A nanobody on a greasy patch of a PIN domain

How does a binder hold on to a surface that is mostly greasy and offers few charges to grip? That is the problem posed by this patch on a PIN domain-containing protein from Actinomycetes. Its helices present side chains such as A40, A41, I43, V44, L56 and L60, and a neighbouring strand and loop add V64, V65 and P67. Charge is sparse, with R35 and E66 the main examples near the binder. Greasy side chains can pack here, but any polar group buried without a partner is likely to cost something. The target's backbone is the other resource, since it can form hydrogen bonds whatever the side chains are.

The binder is a nanobody, a single antibody domain that makes contact through three variable loops (CDR1, CDR2 and CDR3) and some of its framework. Residues are numbered sequentially along each chain shown. Nothing here has been measured in a lab: the structures are modelled, and each effect is called from a structure prediction model's own score for the interface.

Target sequence: MSGTWVLDSEALSLYLRGDRAMTARLAVASKRDVRVITSAATIVEADPQGAHTARLAWALSRLVVEPVTKETAKEAITRMKDSGRTGGHKYALDAIVAATARAAQPPVTVLTSDLDDLKPLCGKQVEVRQV

Starting nanobody: QVQLVESGGGSVQAGGSLRLSCAASGYTGNILLIAWFRQAPGKGDERVAVILTSLGITNYADSVKGRFTISQDNAKNTVYLQMNSLKPEDTALYYCASLYKLPSGGAELNWGQGTQVTVSS

In silico complex, binder last:
């Protein structure tokens, strides 16, 4: 029953700030042996002050952090084109999240605050869940 | 043991330039990103520039866009911060941090000691 959850920048930001619901979700993931992944690019967006800290170090030790590779970037470009989503820095970051999810071990769920942005990029093979 | 060492700080008059270096050693795996931070007197830390090292993708704070450039030399495990058109408000302790991927799949955040930059009018 193992699977993968992928955090977008908003989901990661909630976790870093100690949001109770997000903390509980990740405790459930741990209990179920779900691998929780975030992209290195997401860390840049989720903590724009960069100031922090024991909480960030603790969170990073509990997550799988994926690099942005040439393969990830190529897939992200493809997802933006195929879904008709171009322009804006948010589309590029969301596309990297989607590419990361599409390469992860299924079943894959992306946790996001914005289903409308992520669902088209992720495609049908990835569940997208609002947090 | 991962270590980050900054150099290139000093005093300069407003309008001048400095180039900071962040040399990284002791890595046994992949560096995911390197960032430059600064801490001005009486203020919190500010992340001024980031590079995602695998593709060289960069990000800058609004306060330094157009004046600062982050770059990397992968052969030397060194990241540079070119600071042009310096202003007195750029006076701060500048330090770098690295996010380094662990074999476990997680990451470790490492900090340098910092190098002082002073910009006088």
């Amino acid at each position: 029953m193992s699977g993968t959850w992928v955090l977008d920048s908003e989901a990661l930001s909630l976790y870093l700030r100690g949001d109770r619901a997000m903390t509980a979700r990740l405790a459930v993931a741990s209990k179920r042996d779900v691998r929780v992944i975030t992209s290195a690019a997401t860390i840049v967006e989720a903590d724009p002050q960069g100031a922090h800290t024991a909480r960030l170090a603790w969170a990073l030790s509990r997550l799988v952090v994926e690099p942005v590779t040439k393969e990830t970037a190529k897939e992200a470009i493809t997802r933006m084109k195929d879904s008709g989503r171009t322009g804006g820095h948010k589309y590029a970051l969301d596309a990297i999240v989607a590419a990361t999810a599409r390469a992860a071990q299924p079943p894959v769920t992306v946790l996001t605050s914005d289903l409308d942005d992520l669902k088209p990029l992720c495609g049908k093979q990835v569940e997208v869940r609002q947090v | 043991q991962v270590q980050l060492v900054e150099s290139g700080g000093g005093s300069v008059q407003a309008g001048g330039s400095l180039r900071l270096s962040c040399a990284a050693s002791g890595y046994t795996g992949n560096i995911l990103l390197i960032a430059w931070f600064r801490q001005a007197p009486g203020k919190g830390d500010e992340r001024v520039a980031v590079i995602l090292t695998s593709l060289g993708i960069t990000n800058y704070a609004d306060s330094v866009k157009g004046r600062f450039t982050i770059s990397q030399d992968n052969a030397k495990n060194t990241v540079y911060l070119q600071m042009n058109s310096l202003k007195p408000e750029d006076t701060a302790l500048y330090y770098c941090a690295s996010l380094y991927k662990l074999p476990s799949g997680g990451a470790e955040l490492n900090w340098g000691q910092g190098t002082q930059v002073t910009v006088s009018s």

Each mutant below is built on the running best, which at first is the starting nanobody.

What happens when a small CDR3 residue becomes long and charged, A107→R? Computed binding goes down. In the starting design, binder A107 packs on target V65; in the mutant, R107 has no reliably modelled position. A likely reason is size, as arginine is far bulkier than alanine. The starting nanobody remains the running best.

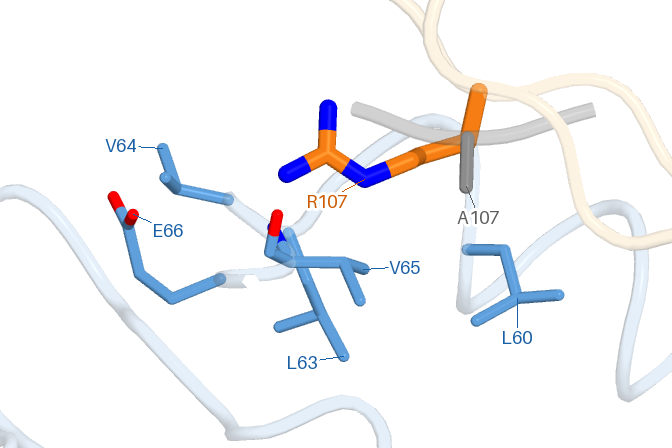
Close-up of A107→R laid onto the earlier design's pose, with the old side chain gray, the new one orange and target residues L60, L63, V64, V65 and E66 blue. Here and below, any dashes link polar atoms that lie close in one sampled model; the text counts only contacts that most of the models share.

And if the same position loses its side chain altogether, A107→G? This brings a large predicted gain. The packing of A107 on target V65 is given up, but the backbone of G107 now hydrogen-bonds with the backbone of target L60. Nearby, binder K101 packs on V65 and binder L109 on L60. Glycine, the smallest residue, probably lets the two chains come closer. The mutant becomes the running best, so G107 is carried forward.

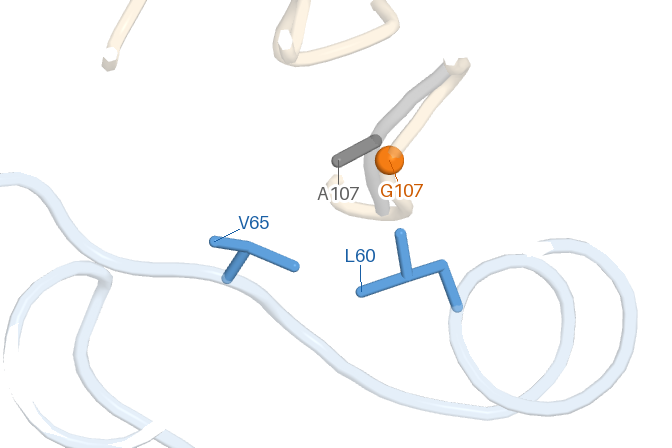
Close-up of A107→G with target residues L60 and V65.

Next door to K101 in CDR3 sits a tyrosine: what does Y100→R do? The substitution is predicted to be beneficial. Yet neither Y100 nor R100 has a steady contact with the target, so the reason is not visible at the position itself. Elsewhere, binder L32, L33 and F37 gain packing on target A40, I43 and L56, while binder R47 and L55 lose some contacts. R100 joins G107 in the new running best.

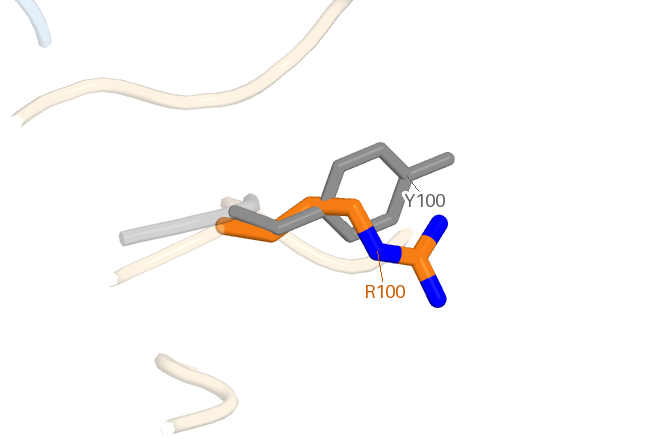
Close-up of Y100→R, where no target residue is close enough to be drawn.

In CDR2, what follows from trimming an amide to a smaller hydroxyl-bearing side chain, N59→T? Computed binding falls sharply. N59's side chain hydrogen-bonds to the backbone of target V44 and also packs on that residue; T59 hardly reaches it. Threonine is shorter, which may be why the hydrogen bond goes. The packing of binder L32, L33 and F37 on A40, I43 and L56 goes too. N59 stays in the running best.

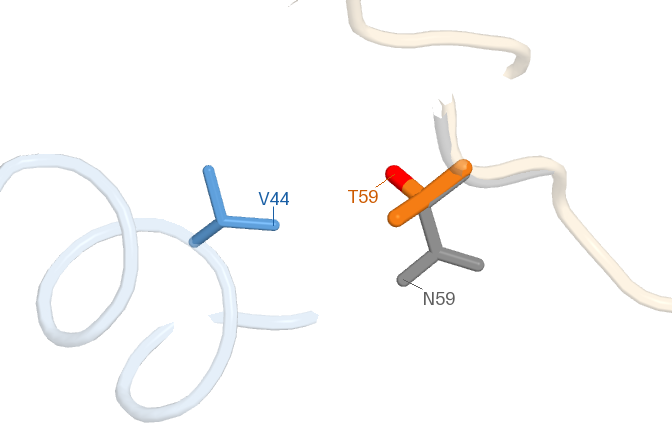
Close-up of N59→T, with the old binder laid onto the new pose, and target residue V44.

Toward the end of CDR3, can a greasy residue be swapped for a larger aromatic one, L109→W? The model predicts a large loss. L109 packs on target L56, A57 and L60, whereas W109 ends up against G50 and A51. Both side chains are greasy, so the likelier trouble is tryptophan's bulk. Binder F37 also loses its packing on L56, and N59 its hydrogen bond to V44. The running best is unchanged.

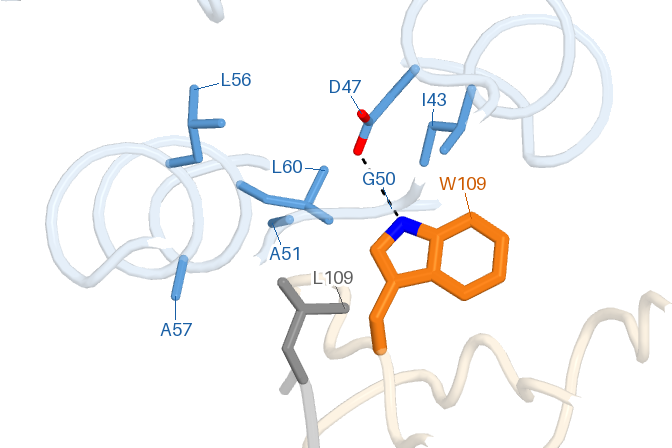
Close-up of L109→W with target residues I43, D47, G50, A51, L56, A57 and L60.

What if position 107 now takes a large aromatic ring, G107→Y? The substitution is predicted to be strongly deleterious. In the running best, the backbone of G107 hydrogen-bonds with the backbone of target L60 and S61. Y107 has no dependable position in the model, and those bonds are no longer seen. A big ring probably does not fit where glycine sits. G107 is kept.

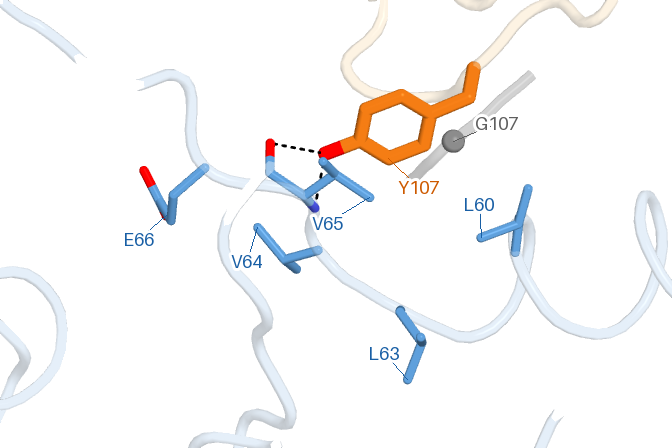
Close-up of G107→Y with target residues L60, L63, V64, V65 and E66.

Does CDR1 gain from a ring with a hydroxyl, L32→Y? It is predicted to diminish binding. At first sight this is surprising: Y32 keeps L32's packing on target A40, V65 and P67, and adds a hydrogen bond to the backbone of V65. But binder K101 loses its own hydrogen bond to V65, its packing there and its salt bridge with target E66. The larger tyrosine may be crowding out the lysine. L32 remains in the running best.

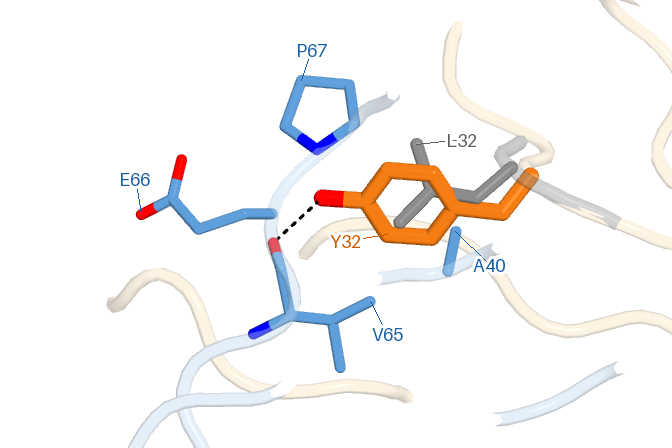
Close-up of L32→Y with target residues A40, V65, E66 and P67.

What becomes of three leucines changed together, L52→W and L55→D in CDR2 with L99→Q in CDR3? Computed binding drops steeply. In the running best, L52 packs on target A40, A41 and V68, L55 on V68, and L99 on L60; none of the three replacements is placed with confidence. Putting polar or charged groups in greasy surroundings is a plausible cost, but the mutant cannot show which substitution does the harm. All three leucines stay.

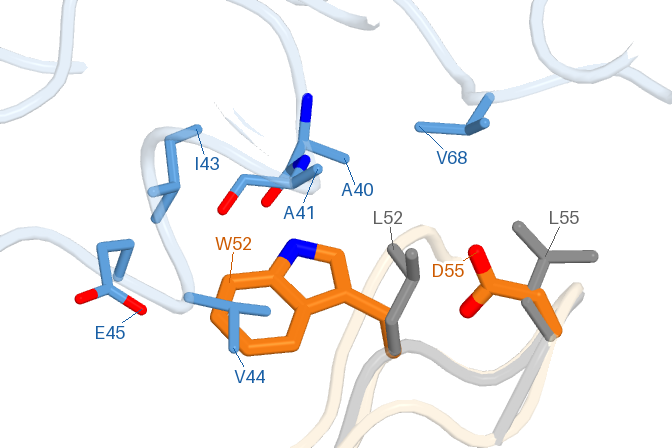
Close-up of L52→W and L55→D laid onto the earlier design's pose, with target residues A40, A41, I43, V44, E45 and V68.

Would a greasy side chain do at position 107, as in G107→L? A large predicted loss is the answer. L107 has no settled position, and the backbone hydrogen bonds of G107 with target L60 and S61 disappear. Leucine should be at home beside greasy residues, so this suggests that size, more than polarity, is the obstacle. The running best keeps its glycine.

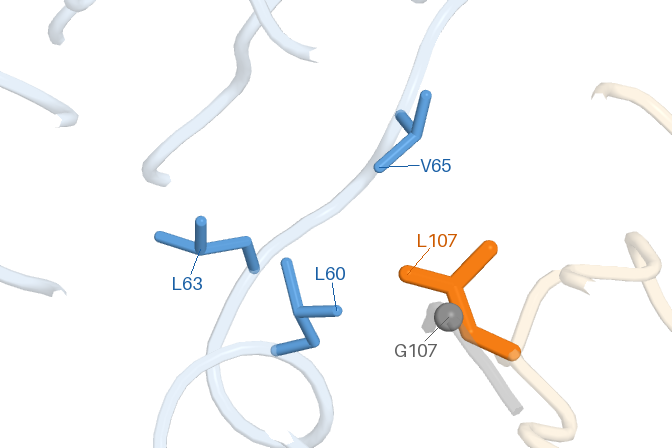
Close-up of G107→L with target residues L60, L63 and V65.

How does a mixed set fare, with L32→F in CDR1, I57→F in CDR2 and G107→Q in CDR3? Binding is predicted to weaken. F32 holds the same contacts as L32, and F57 packs on target V44, which I57 hardly meets. Q107 forms side-chain hydrogen bonds to the backbone of target L60, L63 and V65, but the backbone pairing of G107 is gone, as are that of binder G105 with V65 and the packing of binder L99 on L60. New contacts may not repay the lost ones, though no single substitution can be blamed. None is carried forward.

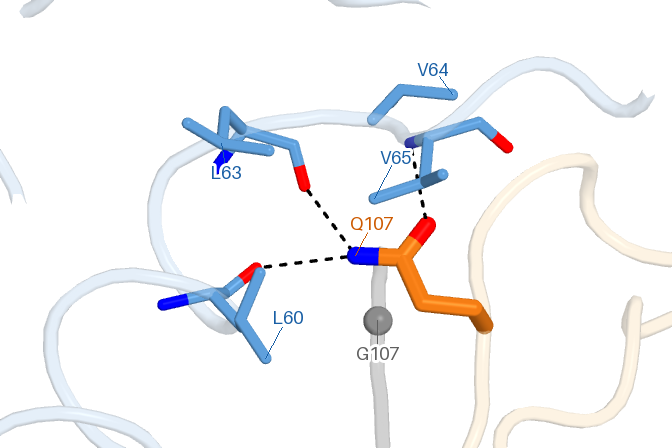
Close-up of G107→Q with target residues L60, L63, V64 and V65.

Can the leucine near the end of CDR3 give way to a smaller, polar ring, L109→H? The mutant is predicted to be far weaker. H109 still packs on target L56 and L60 but loses A57, and binder L33, F37 and D45 lose their packing on I43, L56 and T53. Histidine's polarity is a likely handicap in such greasy company. L109 stays put.

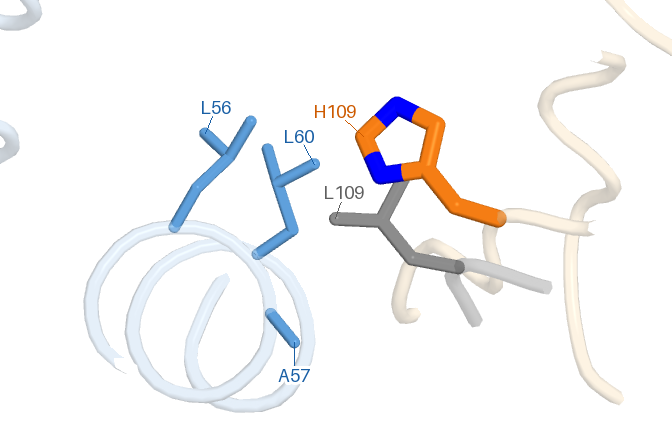
Close-up of L109→H with target residues L56, A57 and L60.

What do L33→G in CDR1, N59→K in CDR2 and G107→P in CDR3 do together? Computed binding goes down by a wide margin. None of the new residues has a trustworthy position. The running best thus loses the packing of L33 on target I43, the grip of N59 on V44 and the backbone bonds of G107 with L60 and S61. Proline is much more rigid than glycine, which may matter at 107, but the three effects cannot be separated. The running best stands.

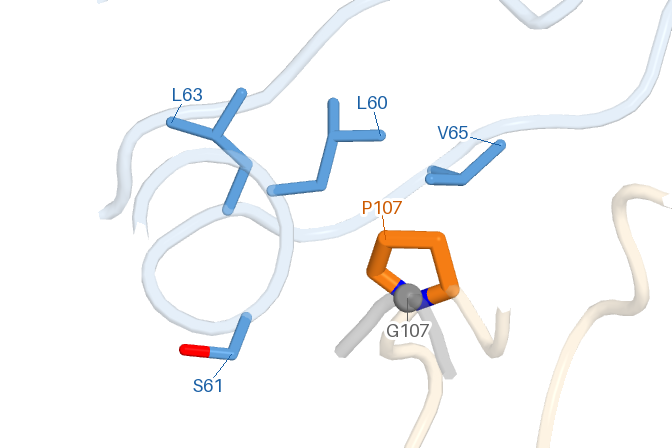
Close-up of G107→P with target residues L60, S61, L63 and V65.

Does a negative charge in CDR2 matter, S54→D? It is predicted to be neutral. S54 only grazes target V68, and D54 has no steady contact, so little is at stake in either case. With no gain to bank, S54 is retained.

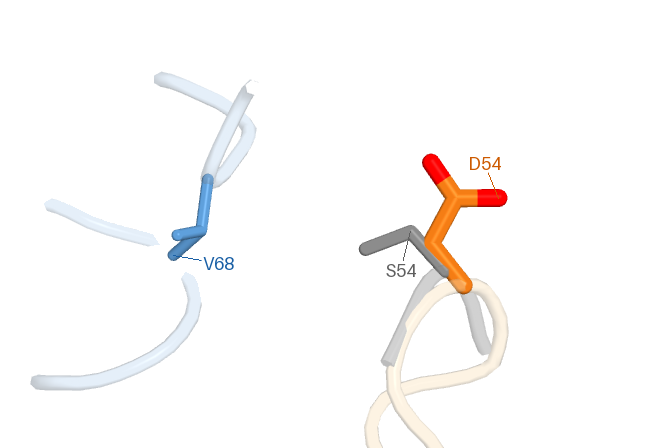
Close-up of S54→D with target residue V68.

One position further along CDR2, what does an aromatic ring bring, L55→F? The prediction is a large loss. L55 packs on target V68, while F55 shifts to K70 and A73. Binder L33, F37 and D45 also lose their packing on I43, L56 and T53. Both residues are greasy, so phenylalanine's larger size is the likelier problem. The running best holds on to L55.

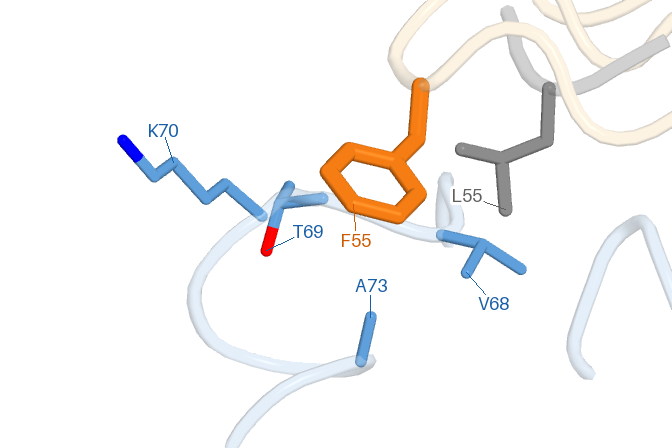
Close-up of L55→F with target residues V68, T69, K70 and A73.

How does another trio do: L33→V in CDR1, with K101→R and G106→T in CDR3? Together they are predicted to boost binding. V33 packs on target V44 instead of I43. R101 keeps K101's hydrogen bond to the backbone of V65 and its salt bridge with E66, and packs on P67, although it sits near the like charge of target R35. T106 packs on S61 and L63, which G106 only brushes. Binder L99 also gains I43 and V65, and the backbone of G107 bonds with that of L63. Wider packing may explain the gain, but credit cannot be divided. All three substitutions enter the running best.

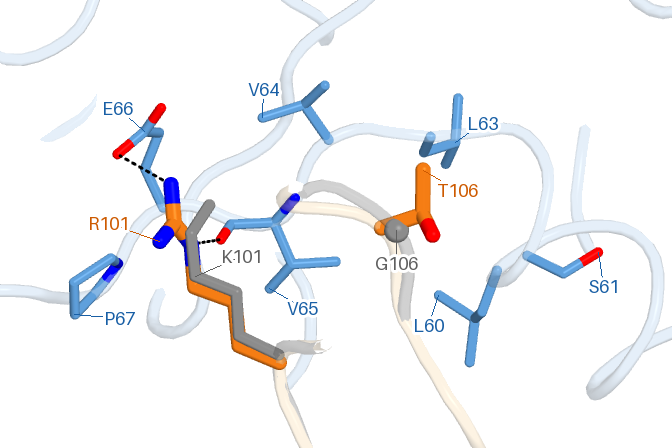
Close-up of K101→R and G106→T with target residues L60, S61, L63, V64, V65, E66 and P67.

Could position 59 do better with a greasy ring, N59→F? Computed binding declines severely. F59 still packs on target V44 and adds L93, but it cannot make N59's side-chain hydrogen bond to the V44 backbone. Binder F37 and D45 lose their packing on L56 and T53 as well. Here extra greasy contact apparently fails to replace a polar one. N59 remains.

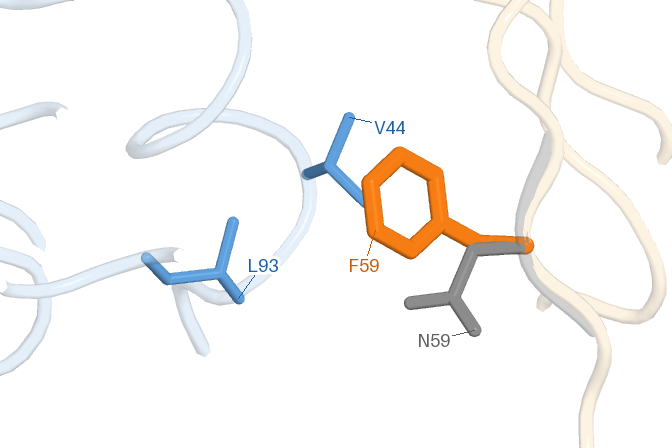
Close-up of N59→F, with the old binder laid onto the new pose, and target residues V44 and L93.

And a charge in place of a greasy CDR2 side chain, I57→D? This is predicted to be highly deleterious. The direct contacts explain little: I57 scarcely touches target V44, and D57 has no steady contact. The visible losses lie elsewhere, in the packing of binder F37 on L56 and D45 on T53, and in the hydrogen bond from R47 to the I43 backbone. I57 is kept.

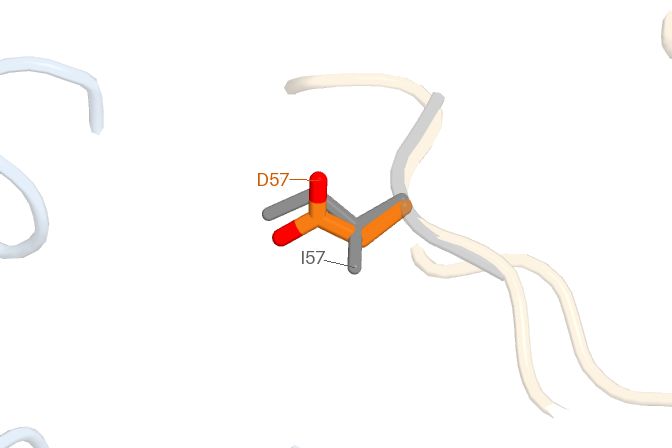
Close-up of I57→D, with the old binder laid onto the new pose and no target residue close enough to be drawn.

The overall best is therefore the starting nanobody with A107→G, Y100→R, L33→V, K101→R and G106→T, and its computed binding is far better than the start's.

Final nanobody: QVQLVESGGGSVQAGGSLRLSCAASGYTGNILVIAWFRQAPGKGDERVAVILTSLGITNYADSVKGRFTISQDNAKNTVYLQMNSLKPEDTALYYCASLRRLPSGTGELNWGQGTQVTVSS

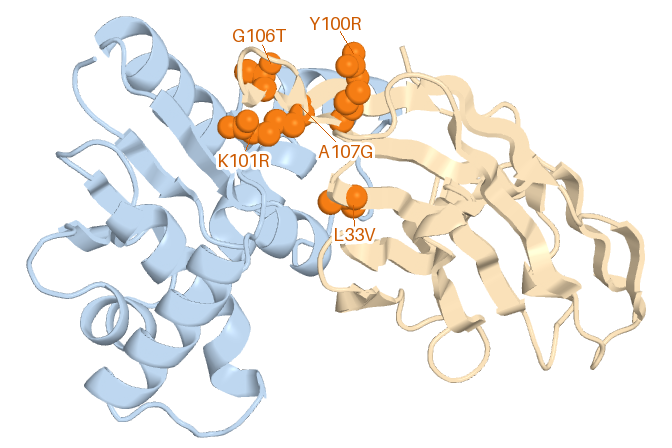
The whole final complex, with the target pale blue, the binder pale orange and the side chains that differ from the start shown as orange spheres.

What does this target want from a binder? The predictions favor glycine at 107, where the backbone pairs with target L60 and L63. Alanine, arginine, tyrosine and leucine all rank lower there, and glutamine and proline do no better in company. At 109 they favor leucine, packed on L56, A57 and L60, over tryptophan or histidine. At 59 they favor asparagine, which both packs on V44 and hydrogen-bonds to its backbone; threonine and phenylalanine each fall well short.

Leucine suits 55, facing V68, better than phenylalanine, and suits 32, beside A40, V65 and P67, better than tyrosine. At 101, a positive side chain can pair with E66, and arginine arrives as part of a favorable trio, so its own share is unknown. Position 54 tolerates a charge, while 57 does not, for reasons the contacts leave unclear. The broad advice is to match the greasy patch with side chains of modest size, meet the exposed backbone with hydrogen bonds, and avoid bulk at 107 and polar replacements for leucine at 109.